# Shaping a minibinder against a lipocalin-like protein

The target is a lipocalin-like domain-containing protein from Flavobacteriaceae, and the sequence used here may be one domain of it. Its binding site combines largely hydrophobic side chains on β-strands with loops that offer exposed backbone groups and several glutamates.

Target sequence: MKYKYCFLLLFLILINCAKSNEPIVSNETLIVGKWELTEAYISAGGPQYWIDVENGHDIDFLENVTFSSSRFTECTTGTFSIIENKLLLKYNCQDFNSEYENEQGYITYDLEFYSDYFIVSPTSGPICIEGCSYKYQKK

The binder is a miniprotein of 63 residues arranged in three helices.

Starting binder sequence: QKPGRMTLIRNMVREAEAAPPEERPELAAQILRLIFQAGHVYGTREQRRELRRLAEEALRLAQ

Predicted starting complex, target first:
């Protein structure tokens, strides 16, 4: 039984410390900086494809876990968090409601992070059935 | 040059206006699907106004 617990602990440590050549595990520090929405993954009922986004908005993530964004005229600031590869945005303007929030007031995404771009797919608000991912490029 | 997302939607509306009437309902459905998706990226007052204008055109074409 002594070796059984030893192997179990080693196995758990290896799982928790595993290195990877896959997309970077995202956190609130790695996303700090300025990003531009440049592409959208779309479908009109046929094949899905990436298309350029004209006049895509910017997002600036700060070290104090605040952000600014040009997405909405009515509210340009808020706070963010990243939990288990999900990005959560909470706009902080009084009485602001964009219709994309969940019941707790967050706009939420699945997040896939890379070194110089990230991709989000909405998980709150009116949800696209197909072709609804958005790519942000580091500025 | 490949058109961007808003320009694509505008071009599709123009093409649907020129299409035979029997094709317009399906074209309008495709346009409305793309407009719905575009709401996740275009959130300024001007951008929302343009998307609403294009949606009204698509609905008219679907009659």

All structures and binding outcomes described here are computed predictions, with no experimental measurement behind them.

In the starting complex, binder helix 1 begins beside target Ile51 to Glu54. Helix 2 runs past target Ile42 and Ala44 toward Pro126 and Tyr134, and the following loop and helix 3 meet target Arg71 to Glu74. Each mutant is made from, and compared with, the best design so far, called the parent sequence. Edits always refer to binder residues.

## Helix 2 and its flanking contacts

The mutant Leu8→Gly/Arg33→Phe scores far below the parent sequence. In the parent, binder Leu8 in helix 1 rests on target Ile51, and binder Arg33 in helix 2 hydrogen-bonds to the backbone of target Ala44. The mutant cannot be placed reliably on the target. Glycine removes a packing side chain and tends to weaken helices, while phenylalanine lacks a polar tip, so either edit could be responsible.

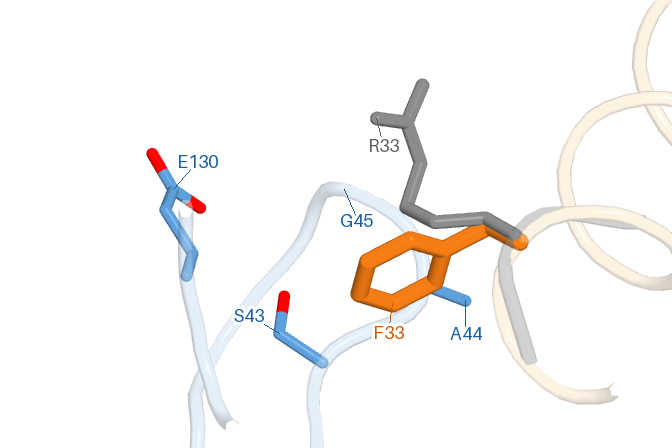
Arg33→Phe, laid onto the parent's pose near target Ser43, Ala44 and Glu130, with the old side chain gray, the new one orange and target residues blue. Here and below, any dashes link polar atoms that lie close in one sampled model; the text counts only contacts that most of the models share.

With Phe36→Arg/Val41→Ile, predicted affinity increases, and both edits enter the parent sequence. At the end of helix 2, Ile41 keeps valine's contacts with target Leu37, His57 and Tyr134 and also reaches Val53. Binder Arg36 stays against target Pro126 but gives up phenylalanine's contact with Ile127. Fuller hydrophobic packing is one possible explanation, although this mutant cannot separate the two edits.

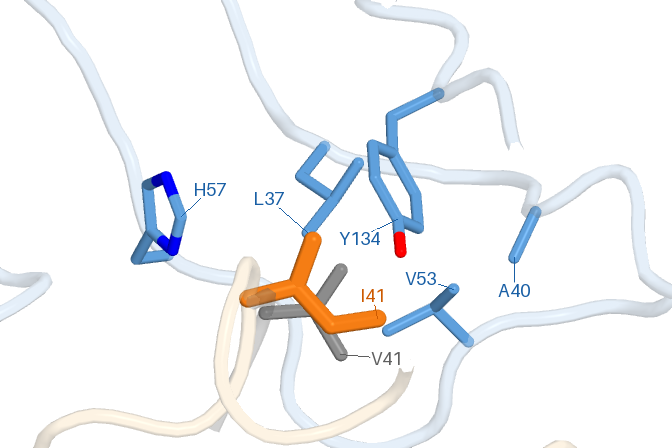
Val41→Ile among target Leu37, Val53, His57 and Tyr134.

Gly4→Asp/Arg33→Trp is predicted to be very harmful. In the new parent, Arg33 both bonds to the backbone of target Ala44 and forms a salt bridge with target Glu130; tryptophan trades these for packing against target Cys128. Binder Asp4, just before helix 1, lies against target Glu54, and binder Met6 and Thr7 lose their backbone hydrogen bonds to that glutamate. Repulsion between the acids may add to the cost.

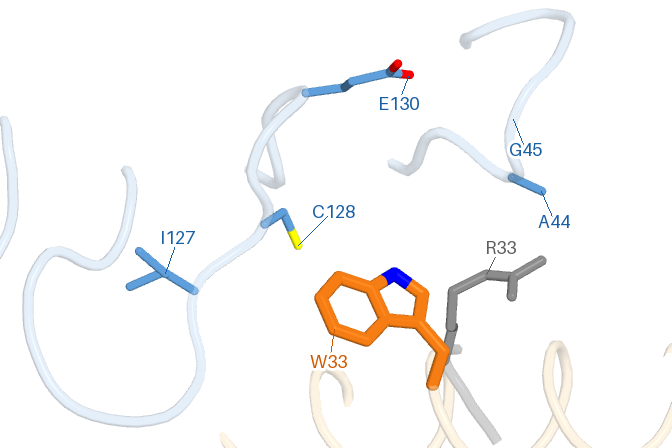
Arg33→Trp beside target Ala44, Cys128 and Glu130.

Predicted affinity decreases sharply for His40→Leu/Thr44→Ser. Binder His40, late in helix 2, nestles among target Tyr100, Pro122, Gly125, Pro126 and Tyr134 and hydrogen-bonds to the Pro126 backbone. Binder Thr44, in the following loop, pairs backbone to backbone with target Arg71. No dependable complex emerges for the mutant. Serine could in principle keep a backbone bond, so suspicion falls mainly on leucine, which has neither histidine's ring nor its polar atoms.

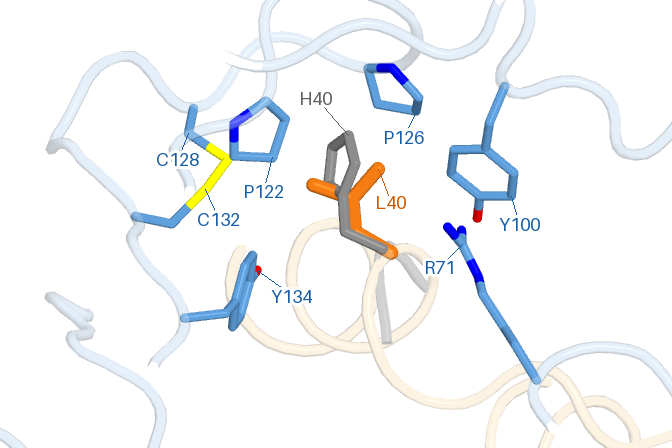
His40→Leu, laid onto the parent's pose among target Tyr100, Pro122, Pro126 and Tyr134.

Gln37→Tyr/Gly43→Asp scores far below the parent, and its position on the target is uncertain. Binder Gln37 ordinarily lies against target Cys132 and hydrogen-bonds to the backbone of target Ser43, while binder Gly43 only brushes the target loop from Arg71 to Thr73. A rigid aromatic ring may crowd the first site, or aspartate may strain a turn that suits glycine.

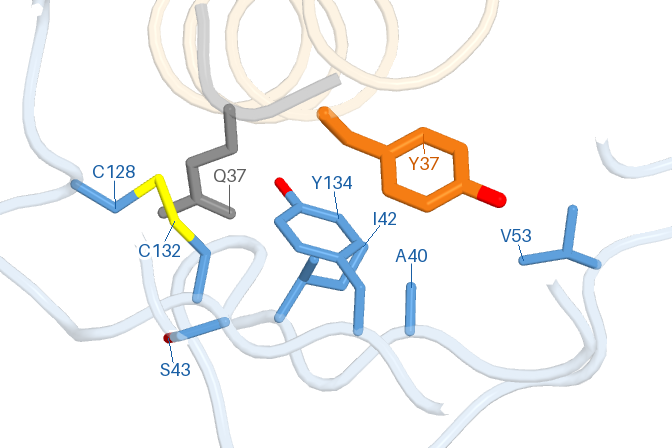
Gln37→Tyr near target Ile42, Ser43, Cys132 and Tyr134.

The pair Leu34→Lys/Ile41→Val is predicted to be strongly harmful. In the parent, Leu34 of helix 2 covers target Ile42 and Ala44; the mutant gives no trustworthy arrangement to compare. Valine at binder position 41 was compatible with the starting complex, so the likelier cause is lysine's charge on a nonpolar patch.

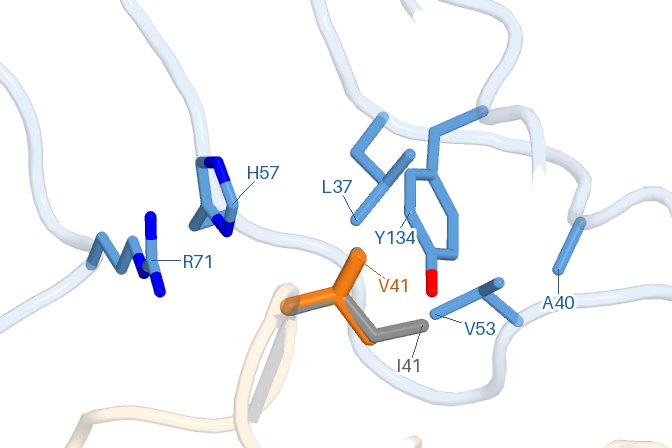
Ile41→Val with target Leu37, Val53, His57 and Tyr134.

Leu34→Gln/Ile41→Gly also brings a large decrease in predicted affinity, again without a reliable docked structure. Glutamine puts a polar amide where leucine met target Ile42 and Ala44, and glycine deletes the side chain that met target Leu37, Val53 and Tyr134. Helix 2 probably loses much of its hydrophobic grip.

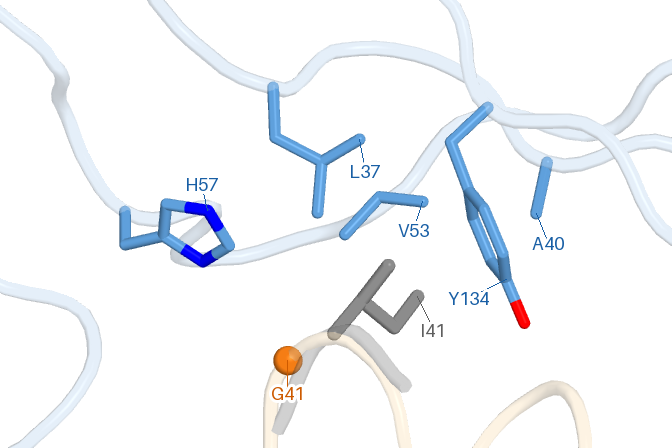
Ile41→Gly with target Leu37, Val53 and Tyr134.

## The start of helix 1 and the middle of helix 2

Arg5→Leu/Arg33→Tyr scores above the parent, and both edits are carried forward. In helix 1, Leu5 no longer touches target Ile42 or Val53 as arginine did, but keeps the packing on Ile51 and the backbone bonds to Asp52 and Glu54. Binder Tyr33 exchanges the Ala44 bond and Glu130 salt bridge for packing on target Ser43 and hydrogen bonds to the backbone of target Ile129 and Glu130. Nearby, binder Arg36 gains a bond to the backbone of target Ile127. A ring tipped with a hydroxyl seems well suited to spanning these loops, though Leu5 may share the credit.

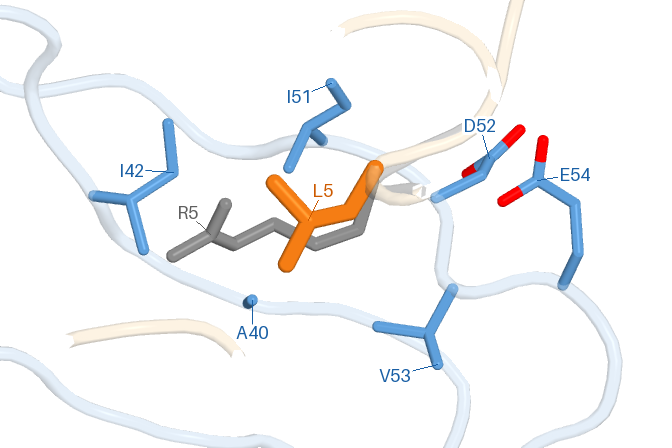
Arg5→Leu beside target Ile42 and Ile51 to Glu54.

For Gly4→Val/Thr7→Gln, predicted affinity decreases. In the parent, target Glu54 accepts hydrogen bonds from the backbone of binder residues 4 to 7 and from the Thr7 side chain, a classic way for an acid to cap the start of a helix. Val4 merely leans on target Asp52 and Glu54, Gln7 makes no lasting contact, and the backbone bonds to Glu54 disappear. The broken cap probably explains the decline.

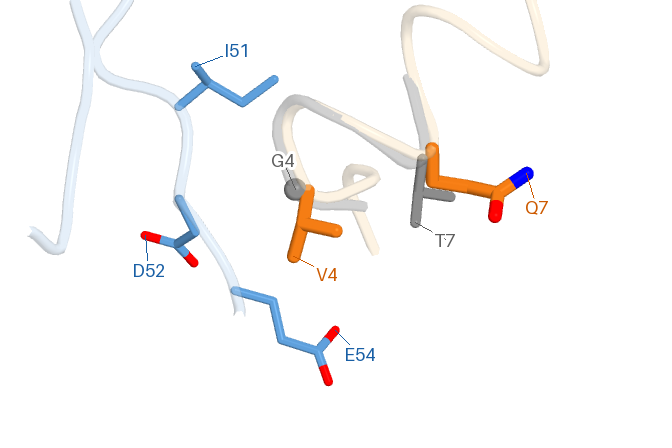
Gly4→Val/Thr7→Gln near target Ile51, Asp52 and Glu54.

Arg36→Met/Ile41→Val is predicted to be harmless but offers no gain, so the parent stays. Methionine loses arginine's bond to the backbone of target Ile127 and instead lies along target Pro126, Ile127 and Cys128. Binder Val41 reaches the same partners as isoleucine, this time including target Val53. The extra carbon of isoleucine therefore appears dispensable in this setting.

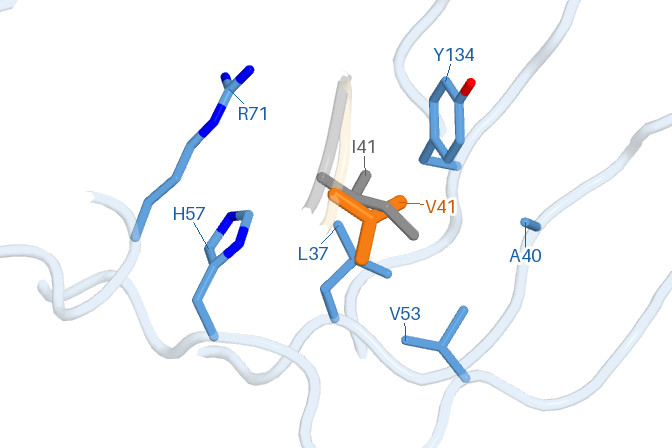
Ile41→Val among target Leu37, Val53, His57 and Tyr134.

Gln37→Ile/Tyr42→His scores about level with the parent and is not retained. Binder Ile37 gives up the bond to target Ser43 but packs against target Ile42 and Tyr134. In the loop after helix 2, Tyr42 had rested on target Val53 and hydrogen-bonded to Glu54, both of which histidine only grazes. Added hydrophobic contact and a new backbone bond between binder Gly43 and target Arg71 may offset the losses.

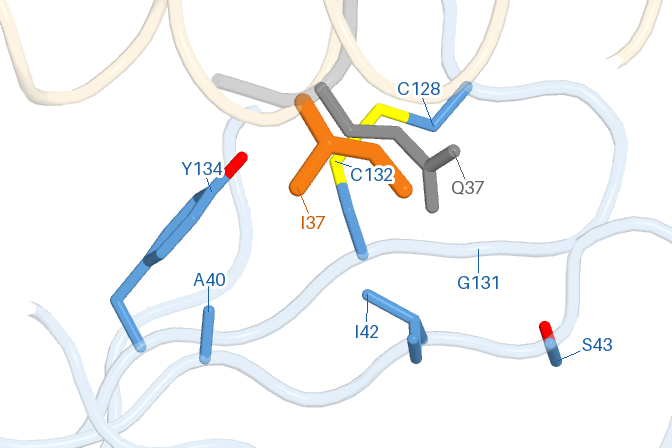
Gln37→Ile near target Ile42, Ser43 and Tyr134.

## The target's Pro126 pocket and its Ile42 and Ile51 patch

Leu8→Met/His40→Arg lowers predicted affinity. Methionine preserves leucine's contact with target Ile51. Arginine keeps histidine's hydrogen bonds and adds contact with target Cys128, but no longer packs against Pro122 or Gly125. Binder Tyr33 also loses its bonds to the backbone of target Ile129 and Glu130, turning to the Glu130 side chain. The pocket may fit a compact ring better than a long, charged chain.

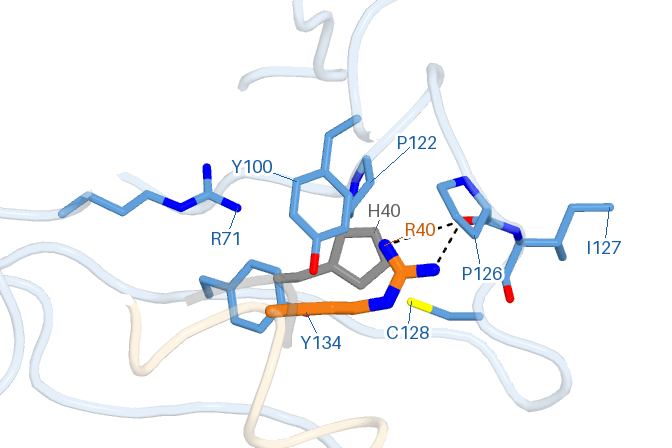
His40→Arg among target Tyr100, Pro122, Pro126, Cys128 and Tyr134.

Leu34→Phe/Arg48→Lys is predicted to be harmful. Phenylalanine still covers target Ile42 and Ala44, and lysine in helix 3 preserves the salt bridge to target Glu74, so the direct contacts do not explain the result. Binder Tyr33, however, shifts from target Ile129 and Glu130 toward Ile42, and binder Gln30 leaves target Ala44. The larger ring may change how helix 2 sits.

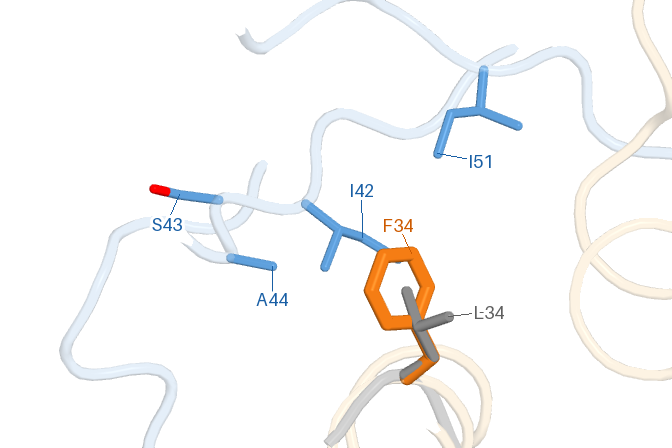
Leu34→Phe beside target Ile42, Ala44 and Ile51.

The mutant Thr7→Asn/Leu34→Trp scores below the parent. Asn7 retains a side-chain bond to target Glu54 but loses threonine's backbone bond. Trp34 keeps target Ile42 and swaps Ala44 for Ile51, while binder Leu8 loses its own contact with that isoleucine. Tryptophan may be displacing a neighbor, and a new contact between binder Lys2 and target Tyr49 apparently does not compensate.

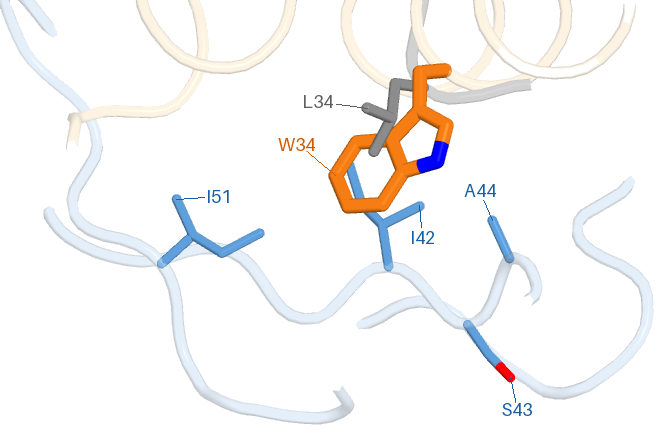
Leu34→Trp beside target Ile42, Ala44 and Ile51.

With Leu8→Lys/Arg48→Met, predicted affinity is essentially unchanged, and the parent is kept. Lys8 still packs against target Ile51 and also reaches Tyr49, plausibly through the hydrocarbon part of its side chain. Met48 abandons the salt bridge to target Glu74 and finds no stable partner. That bridge seems expendable, although new backbone bonds from binder Gly39 and Gly43 to target Arg71 could mask a cost.

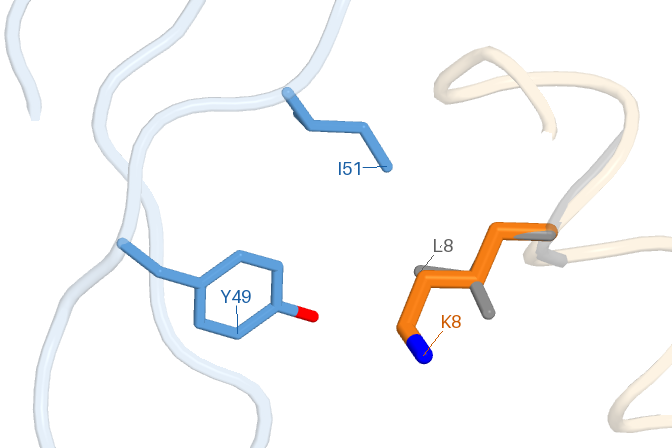
Leu8→Lys with target Tyr49 and Ile51.

## The target's strand face and surrounding loops

Predicted affinity decreases steeply with Ile41→Val/Tyr42→Arg. Valine retains all of isoleucine's partners, but Arg42 loses tyrosine's packing on target Val53 and its bonds to Glu54, and only skims target His57 and Arg71. Binder Tyr33 and Arg36 also lose bonds to the backbone of target Glu130 and Ile127, respectively. Since valine at 41 and histidine at 42 were each tolerated in other mutants, arginine itself is the likely problem, perhaps because it brings positive charge near target Arg71.

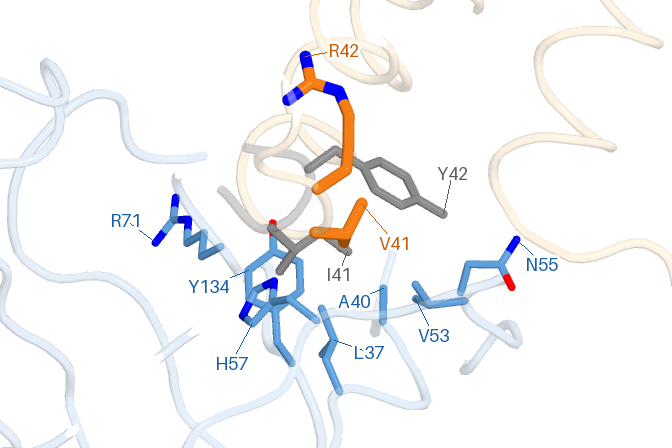
Ile41→Val/Tyr42→Arg near target Leu37, Val53, His57 and Arg71.

Tyr33→Phe/Gln37→Arg scores below the parent. Without the hydroxyl, binder residue 33 loses its bonds to target Ile129 and Glu130 and hardly engages the target. Arg37 adds packing against target Cys128 and Cys132 but gives up glutamine's bond to Ser43, and binder Arg36 slips off target Pro126. The result is consistent with a useful role for the hydroxyl, although arginine could also disturb the fit.

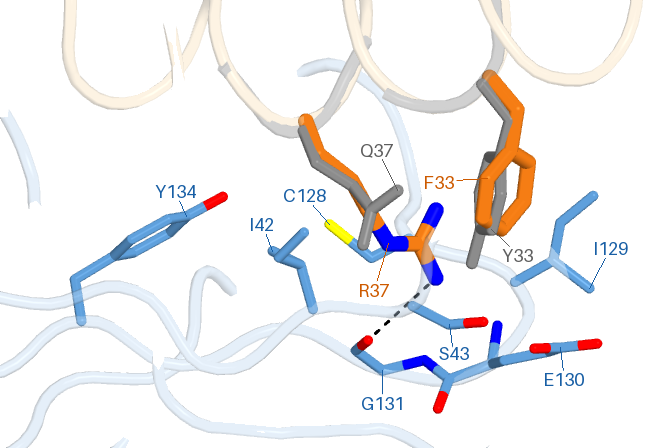
Tyr33→Phe/Gln37→Arg near target Ile42, Ser43, Cys128, Ile129 and Glu130.

Gly39→Ala/His40→Lys is predicted to be harmful. Near the end of helix 2, alanine loses glycine's backbone bond to target Tyr100. Lysine keeps the backbone bond to target Arg71 and the packing on Tyr100, but forfeits histidine's contacts with Pro122, Gly125, Pro126 and Tyr134. A poorly filled pocket is a reasonable explanation, in keeping with the other replacements of His40.

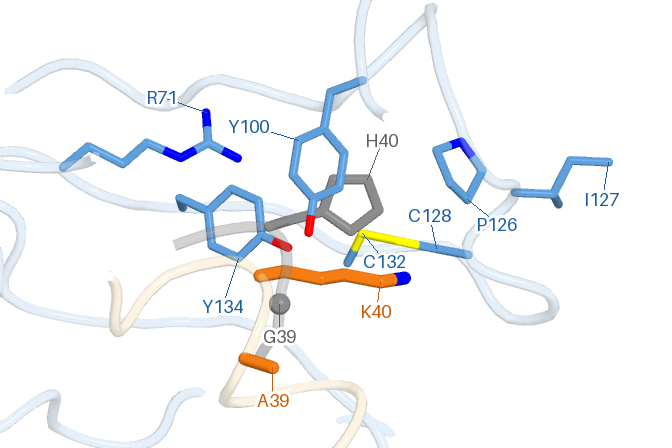
Gly39→Ala/His40→Lys among target Arg71, Tyr100, Pro126 and Tyr134.

Leu5→His/Leu34→Tyr scores far below the parent. His5 packs against target Ala40, Ile42 and Ile51 and bonds to the backbone of Ala40 and Ile51, but loses leucine's backbone bonds to Asp52 and Glu54. Binder Thr7 loses its backbone bond to target Glu54 as well. Tyr34 retains leucine's partners, target Ile42 and Ala44. The new contacts seem to come at the expense of the helix 1 cap, and bulk at position 34 may contribute.

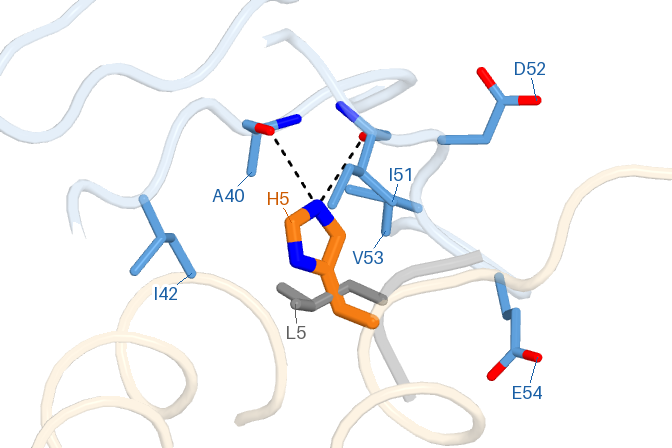
Leu5→His beside target Ala40, Ile42, Ile51, Asp52 and Glu54.

## The interface as a whole

The best design carries Arg5→Leu/Arg33→Tyr/Phe36→Arg/Val41→Ile. It scores far above the starting sequence, and its interface is predicted with confidence.

Final binder sequence: QKPGLMTLIRNMVREAEAAPPEERPELAAQILYLIRQAGHIYGTREQRRELRRLAEEALRLAQ

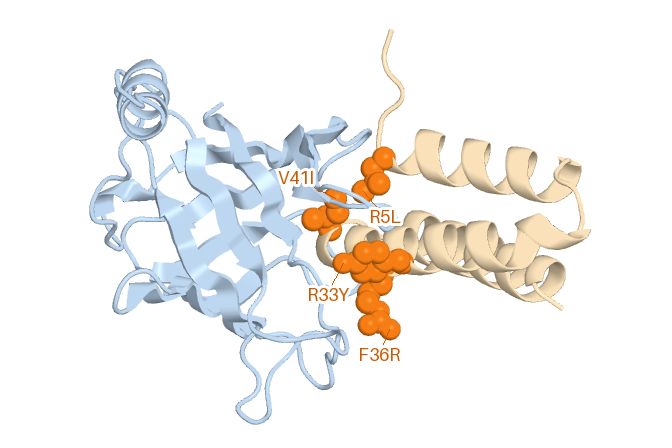
The final complex, with the target pale blue, the binder pale orange and the side chains that differ from the start shown as orange spheres.

Because every mutant pairs two edits, preferences at single positions remain inferences. The predictions favor an interface carried by binder helix 2. They favor histidine at 40, in the pocket formed by target Tyr100, Pro122, Pro126 and Tyr134; leucine at 34, over target Ile42 and Ala44; and isoleucine or valine at 41, against target Leu37, Val53 and Tyr134. At binder position 33 they favor tyrosine, whose hydroxyl can reach the target backbone around Glu130.

A second anchor lies at the start of helix 1, where binder Gly4, Leu5 and Thr7 accompany an intact cap by target Glu54. There appears to be more freedom at binder positions 8 (leucine or lysine), 36 (arginine or methionine), 37 (glutamine or isoleucine), 42 (tyrosine or histidine) and 48 (arginine or methionine).

The predictions disfavor binders with polar or aromatic residues at 34, phenylalanine or tryptophan at 33, tyrosine or arginine at 37, leucine, lysine or arginine at 40, glycine at 8 or 41, or arginine at 42. Overall, they favor moderately sized hydrophobic side chains on the target's strands, placed so that the hydrogen bonds to the surrounding loops are preserved.